# Shaping a Minibinder for a Cul n 1-like Mosquito Protein

The target is the antigen 5 like allergen Cul n 1-like from the mosquito Uranotaenia lowii, or possibly one domain of it.

Target sequence: MKTVHLIEAQYEVFSFKVLHDRALSDPIPVIAEVTQGFCLLAVVRSSLQDPNFCDPALCADGETHVACKANPGFGKPSGKTIPLDSAKQLLIVKTHNELRNKIATGKQNYTGGFYPEAARMTTIQWDDDLAFIAAANARKCVFNHDTCHNTASYPLAGQNIAFYRYSDGSAKMETVLPSLIEKWYAEYKDCKPAYTKEYPDGYKGPVIGHFTQIVGDRSDRVGCAVVQWTEKARRTFIYLVCNYARGNLIGVPVYTPGKVASQCTTGTNKNYPGLCSTEESVEYGF

Starting minibinder, 65 residues: EWIKLTREEFEELKALLEGVKDPEQIEKARLFIDPEKGEYLLDVEPGVPPPVKALLIKILRKRLV

The two are predicted to dock like this:
Amino acid sequence: MKTVHLIEAQYEVFSFKVLHDRALSDPIPVIAEVTQGFCLLAVVRSSLQDPNFCDPALCADGETHVACKANPGFGKPSGKTIPLDSAKQLLIVKTHNELRNKIATGKQNYTGGFYPEAARMTTIQWDDDLAFIAAANARKCVFNHDTCHNTASYPLAGQNIAFYRYSDGSAKMETVLPSLIEKWYAEYKDCKPAYTKEYPDGYKGPVIGHFTQIVGDRSDRVGCAVVQWTEKARRTFIYLVCNYARGNLIGVPVYTPGKVASQCTTGTNKNYPGLCSTEESVEYGF
Amino acid sequence: EWIKLTREEFEELKALLEGVKDPEQIEKARLFIDPEKGEYLLDVEPGVPPPVKALLIKILRKRLV
């Protein structure tokens, strides 16, 4: 804690607050070197090494990663980032976990009855790398998926996108963010248990992929970005991009049905009793 | 977990798995042919060797929606 304040005072000009918010949970090497001004740039970089998003191993053959040599500017002149501070990150995570808990505990109905309980629904947590990559898409100011948003840790990442449009006043993120996430989840009405048990091949029905992304039991991380831009006077778009640790896979369960939390190996989450604890680990590739 | 494979994917995995020496790791990725349906199938568990895992990731990326 004291080493953190010393570093912060030395680096106010260099955006050290980002390092203060993150590295202070990890940072033995960084703290040890704080007393030397020019060496602090080298030490700070050693604790938060930028991944090489141009590595072709991150993507399918012929695809380019969205963050590889990404433009730091915006696709529209009026584009700007809406920052997601820790309260907004928590709101996004909480909204996802409330919905995941609802389906895991067998409380989500649909036309044909109820979705089954989940045997191993994980607790979703925020991930800064997924959020960083989501920002690269969002800054384009084009409502479209990119072709590759994987990381080394998440080689099969998923993505949900949405926009909110308004003409007057202001948009409150505390309202907009849960509303957009709940709109994604509302596709449960067009989905059914057969599709969560095995994601359909050749699916031609109404869109279900945002819902299945939210309730994927192996997608235990999320990171999002929000960009705003204006088209024509007073018409403003809020664009939300969320990247997930594991996308939807054709022919694979979205979540494993069974007695709630019966396959959690690390206990449950006391705030979400249908979910495995945050210590539960997953393999993303099966 | 059962994954349908193309013939080409099956042959690539078969070649990699024939090179795996650890019997415990061999049991984590098993290949089958369903003779009635003519399907190539993989039954996979966590902990496969890194080259097998890399090929599985490549295969699974084709299934991403």

The site consists mostly of loops, including target P155 and L156, the stretch from G247 to I250, and the tail from E283 to F286. The binder meets it with its second helix, its first and third strands, and nearby loops. Everything said here about structure and binding is computed rather than measured. Each step modifies the baseline, the best design so far.

## 1. E45N and R63E

What happens when the binder takes E45N in a loop and R63E in its second helix? Predicted affinity decreases sharply, and the starting design remains the baseline.

Beforehand, binder E45 only grazes target F286, while binder R63 rests against target I250 and shares a backbone hydrogen bond with it. The variant cannot be placed reliably on the target, so there are no new contacts to read, and neither substitution can be blamed alone.

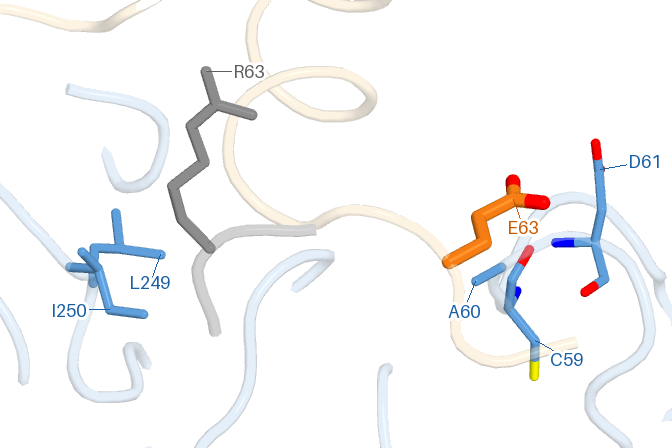
R63E is shown with the variant laid onto the earlier pose, the old side chain in gray, the new one in orange, and target C59, A60, D61, L249 and I250 in blue. Each close-up shows one of several predicted models, with close polar atoms joined by dashes; the text counts only contacts that most of the models share.

## 2. L64A

How does the binder respond to L64A in its closing loop? Predicted affinity is essentially unchanged, and the baseline keeps leucine.

Leucine nestles against target L156, G247 and L249. Alanine, in a shifted pose, merely brushes target N248 and L249. The contacts do not explain why giving up that packing costs so little.

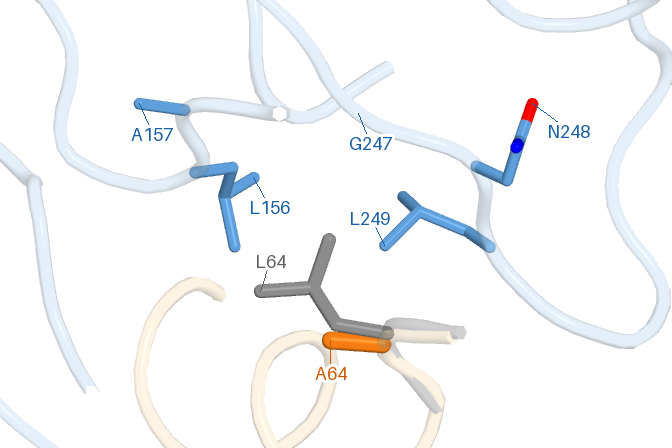
L64A is shown beside target L156, A157, G247, N248 and L249.

## 3. E1M

What does E1M do at the start of the first strand? The variant is expected to be a stronger binder and becomes the baseline.

Glutamate forms a salt bridge with target R218 and lies against target F286. Methionine gives up the bridge but keeps the aromatic neighbor, which plausibly suits its nonpolar chain. The pose also shifts: binder K4 gains a salt bridge with target E198, and binder I57 replaces L60 against target G285. The benefit may therefore be partly indirect.

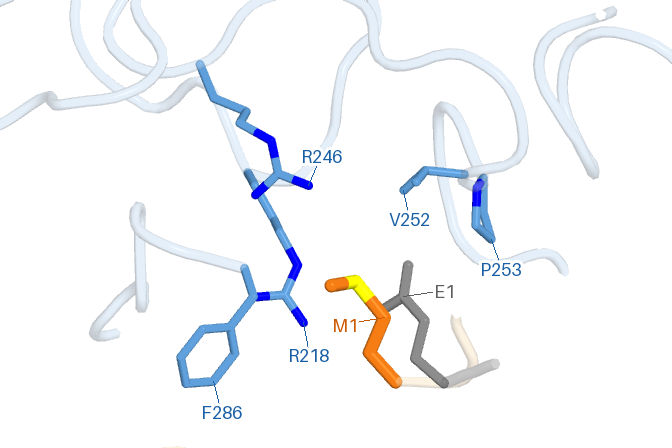
E1M is shown with target R218, R246, V252, P253 and F286.

## 4. L56V

What follows from shortening a side chain in the second helix with L56V? The variant is inferior by the score, so the baseline stands.

Leucine scarcely reaches target F286, whereas valine settles against it in a shifted pose. Binder R63 gains a hydrogen bond to the target I250 backbone, but binder K4 loses its bridge to target E198, and binder P46 leaves target E283. Those losses may outweigh the gains.

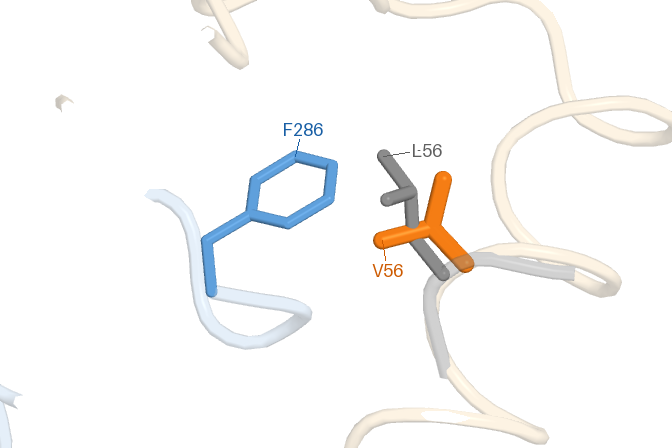
L56V is shown next to target F286.

## 5. L56V and R63K

And if L56V comes with R63K, farther along the same helix? Predicted affinity increases, and both substitutions enter the baseline.

Binder V56 now just skims target G285. Binder K63 keeps arginine's contacts with target I250 and adds a hydrogen bond to its backbone. Binder M1 gains contact with target R218, and binder I3 with target V252, although P46 again leaves target E283.

Comparison with step 4 credits R63K, at least alongside valine. The added hydrogen bond is unlikely to be the whole reason, since arginine makes one in that step too.

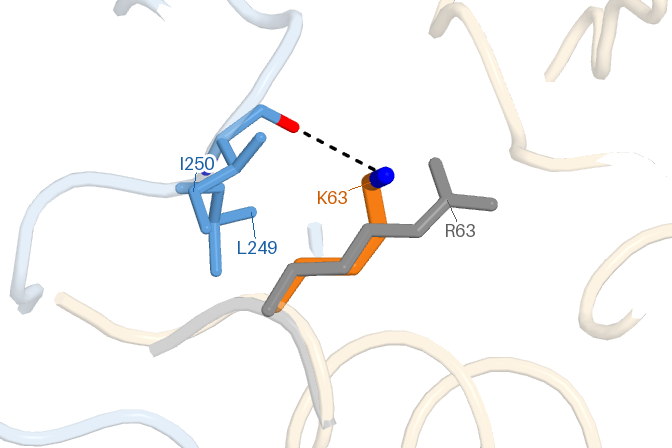
R63K is shown alongside target L249 and I250.

## 6. V48I and L64T

How do the loop substitutions V48I and L64T fare together? This design is expected to be a weaker binder, and neither is kept.

Binder I48 reaches target F286, where valine has no lasting contact. Binder T64 retains target L249 but loses target L156 and G247. As the pose shifts, the first strand gives up contacts with target R218, V252 and E198. Polar threonine may suit its nonpolar surroundings poorly, but the two effects cannot be separated.

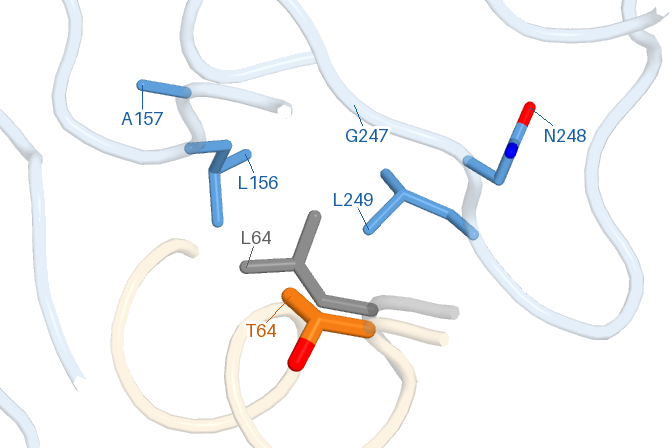
L64T is shown among target L156, A157, G247, N248 and L249.

## 7. W2K

What comes of W2K in the first strand? The variant is superior by the score and takes over as baseline.

Tryptophan has no stable hold on the target, and lysine only brushes target G251 and P253. Nearby, binder K4 adds close contact with target E198. Lysine may be better suited to a position near solvent, or may help the strand settle, but its own faint contacts explain little.

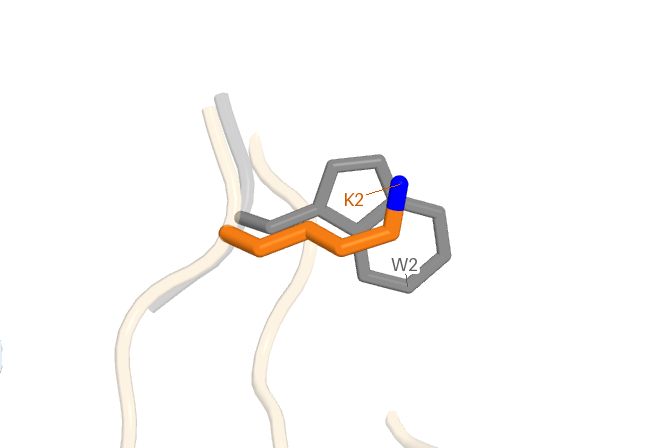
W2K is shown with no target residue near enough to draw.

## 8. P46V

Where does P46V, which replaces a loop proline, take the design? Predicted affinity decreases, so proline stays.

Proline lightly touches target E283 and F286, and valine presses against both. Binder V48, K53 and V56 also gather on that phenylalanine. Meanwhile, binder M1, I3 and K4 lose packing against target R218, V252 and E198, respectively. A closer fit at the target's tail seems to come at the first strand's expense.

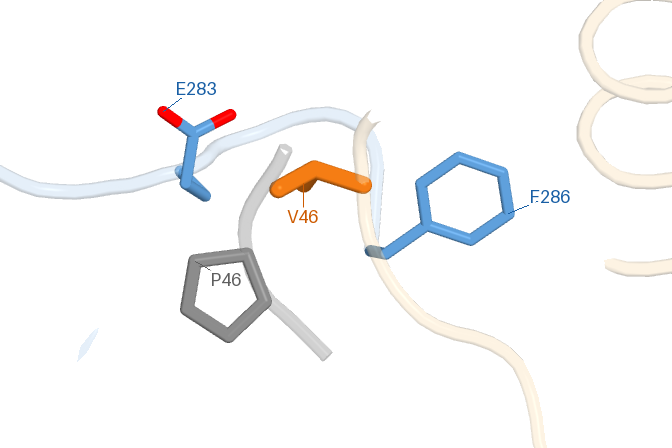
P46V is shown with target E283 and F286.

## 9. K4E

What is the effect of reversing a first-strand charge with K4E? The result is expected to be a far weaker binder and is set aside.

Lysine forms a salt bridge with target E198, lies against it and target G251, and pairs backbones with the latter. Glutamate holds no steady contact. The pose shifts, and binder M1 and I3 lose contacts too. Repulsion from target E198 probably pushes the strand away.

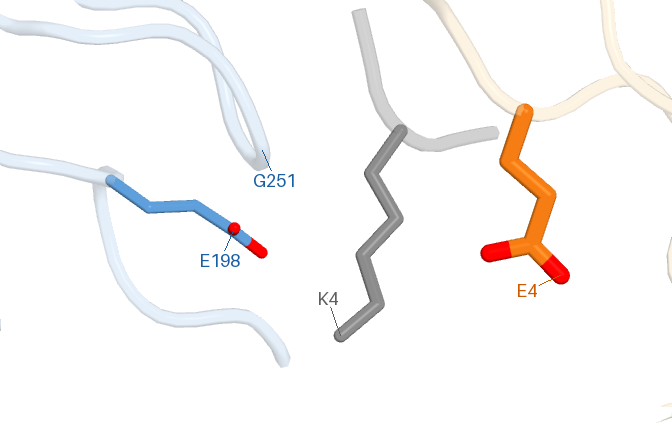
K4E is shown near target E198 and G251.

## 10. L64W

What if the closing loop carries a larger side chain, through L64W? Predicted affinity decreases steeply, and leucine remains.

Tryptophan keeps target G247 and L249, exchanges target L156 for H149, and hydrogen bonds to the target A157 backbone. Binder R61 loses its hydrogen bond to target C59, and binder K53 its packing against target E283. The bulky ring may disturb how the helix sits.

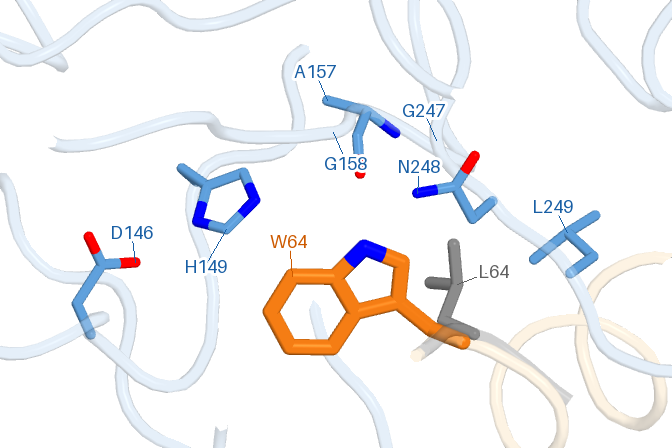
L64W is shown amid target residues including H149, A157, G247 and L249.

## 11. R61M

How does R61M in the second helix compare? It is far inferior by the score, leaving the baseline as it is.

Arginine hydrogen bonds to the backbones of target A57, L58, C59 and P155 while leaning on target C59 and L156. Methionine touches target L58, C59, A60 and L156, but its side chain cannot donate hydrogen bonds to backbone carbonyls. That probably explains the loss, which a new salt bridge from binder K58 to target D61 does not offset.

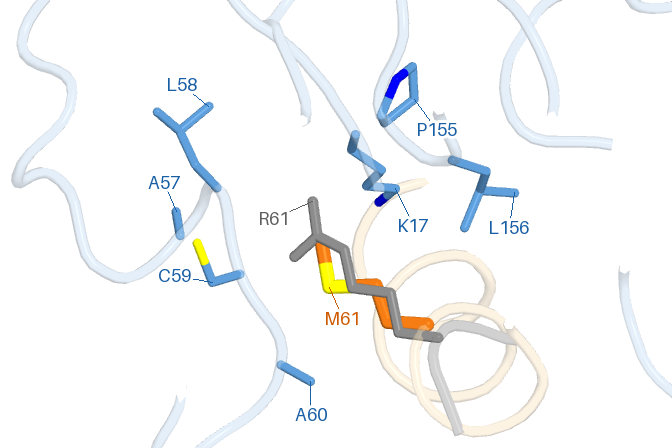
R61M is shown with target residues including A57, L58, C59, A60, P155 and L156.

## 12. V44F

What does an aromatic ring bring to the third strand in V44F? It brings a large decrease in predicted affinity, and valine is retained.

Both side chains sit against target F286. With phenylalanine, however, binder K4 loses its packing and backbone pairing with target G251, and binder G47 loses its hydrogen bond to target E283. The extra bulk may wedge neighboring parts of the interface apart.

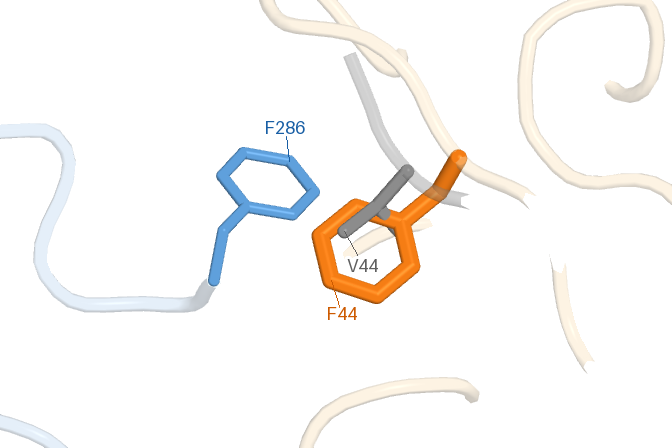
V44F is shown beside target F286.

## 13. V65T

Does V65T, at the binder's C-terminus, make a difference? The variant is expected to be a weaker binder and is not adopted.

Both residues contact target Y199, N248 and I250 and pair backbones with target N248, so the contacts do not explain the result. One possibility is that threonine's hydroxyl pays for shedding water where valine's methyl group sits comfortably.

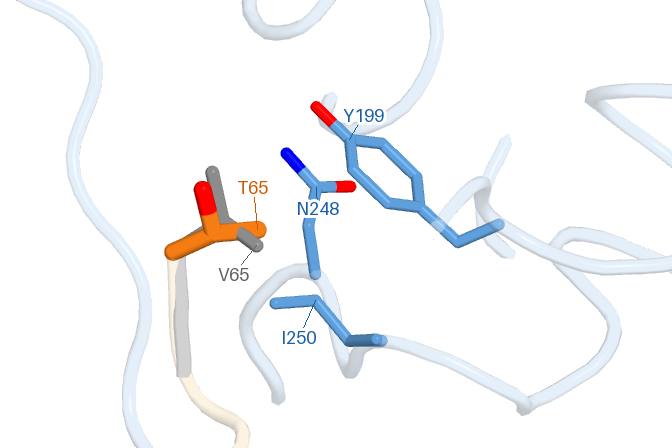
V65T is shown with target Y199, N248 and I250.

## 14. I3Q and L60I

What happens with I3Q in the first strand and L60I in the second helix? The pair is markedly inferior by the score, and neither carries forward.

Binder Q3 still meets target V252, as isoleucine does. Binder I60 keeps target L156 but loses target F286. Binder M1 also leaves target V252, and binder K4 loses its backbone bond to target G251. Added polarity on the strand or altered branching on the helix could be responsible.

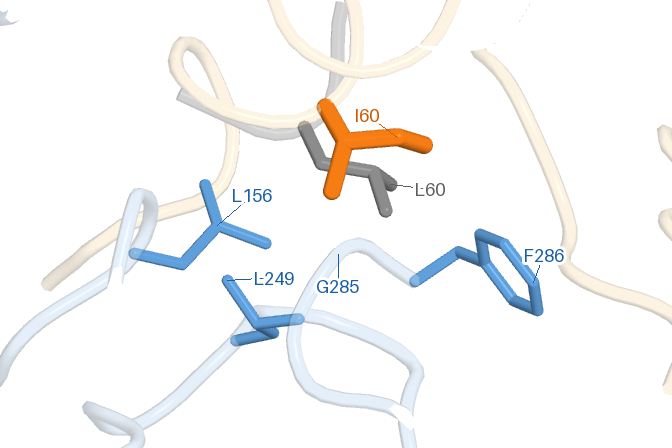
L60I is shown among target L156, L249, G285 and F286.

## 15. L60F

How does the same helix position take L60F alone? Predicted affinity decreases greatly, so the baseline keeps leucine.

Phenylalanine preserves leucine's contacts with target L156 and F286 and adds target L249, while binder P46 and V48 close on the target's tail. Yet binder K4 loses both its salt bridge to target E198 and its backbone bond to target G251. As in step 12, a larger side chain appears to dislodge the first strand.

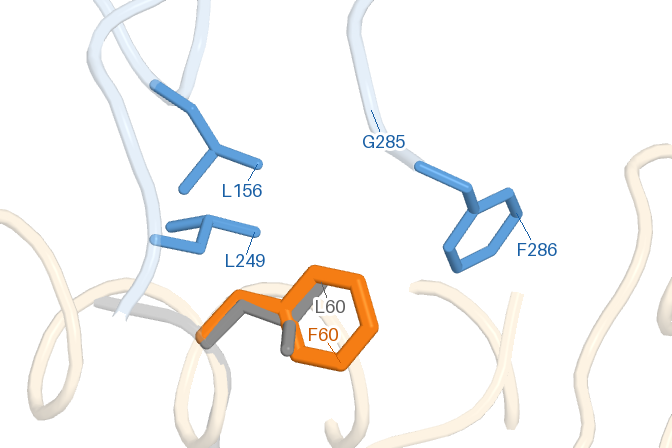
L60F is shown with target L156, L249, G285 and F286.

## 16. L64Q

What about an amide in the closing loop, with L64Q? This variant is expected to be a much weaker binder, and the baseline holds.

Glutamine keeps target L156 and L249, loses target G247, and hydrogen bonds to the target A157 backbone. Binder K4 and K53 lose packing against target G251 and E283, respectively. Since alanine is tolerated here while glutamine and tryptophan are not, avoiding polarity and excess bulk may matter more than filling the space.

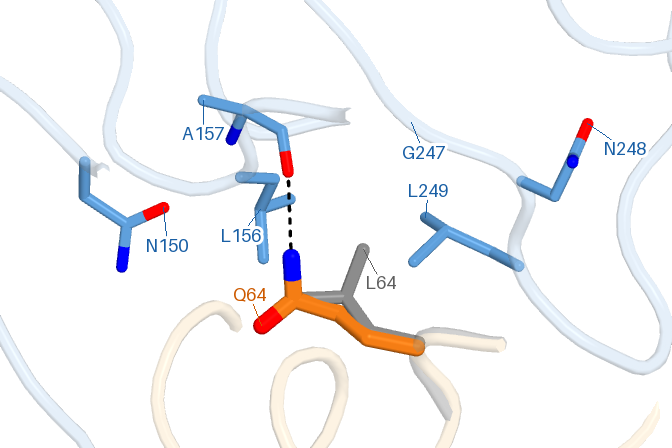
L64Q is shown beside target N150, L156, A157, G247, N248 and L249.

## What the target wants

The best design is the baseline from step 7, carrying E1M, W2K, L56V and R63K. It has a confidently modelled interface and is expected to be a far stronger binder than the start.

Final sequence: MKIKLTREEFEELKALLEGVKDPEQIEKARLFIDPEKGEYLLDVEPGVPPPVKALVIKILRKKLV

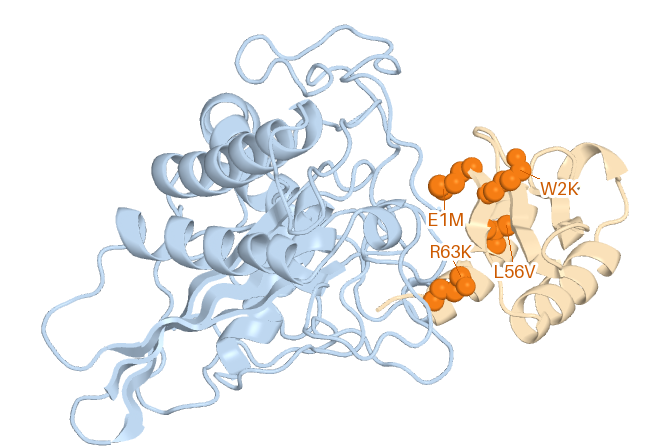
The whole final complex is shown with the target in pale blue, the binder in pale orange, and side chains that differ from the start as orange spheres.

The predictions favor two polar anchors on the binder: lysine at position 4, facing target E198 and G251, and arginine at 61, bonding to the target backbone at A57 to C59 and P155. They prefer methionine at 1 and lysine at 2, while isoleucine at 3 rests on target V252. Lysine at 63, tested alongside valine at 56, is favored against target I250.

Around these anchors, they favor modest nonpolar side chains: valine at 44 against target F286, leucine at 60 against target L156 and F286, leucine or alanine at 64 near target L249, and valine at 65 against target Y199 and I250. Proline is preferred to valine at 46.

They disfavor a negative charge at binder position 4, loss of hydrogen bond donors at 61, aromatic bulk at 44, 60 or 64, and polar replacements at 64 or 65. Extra contact with target F286 brings no predicted reward when it comes with a loosened first strand.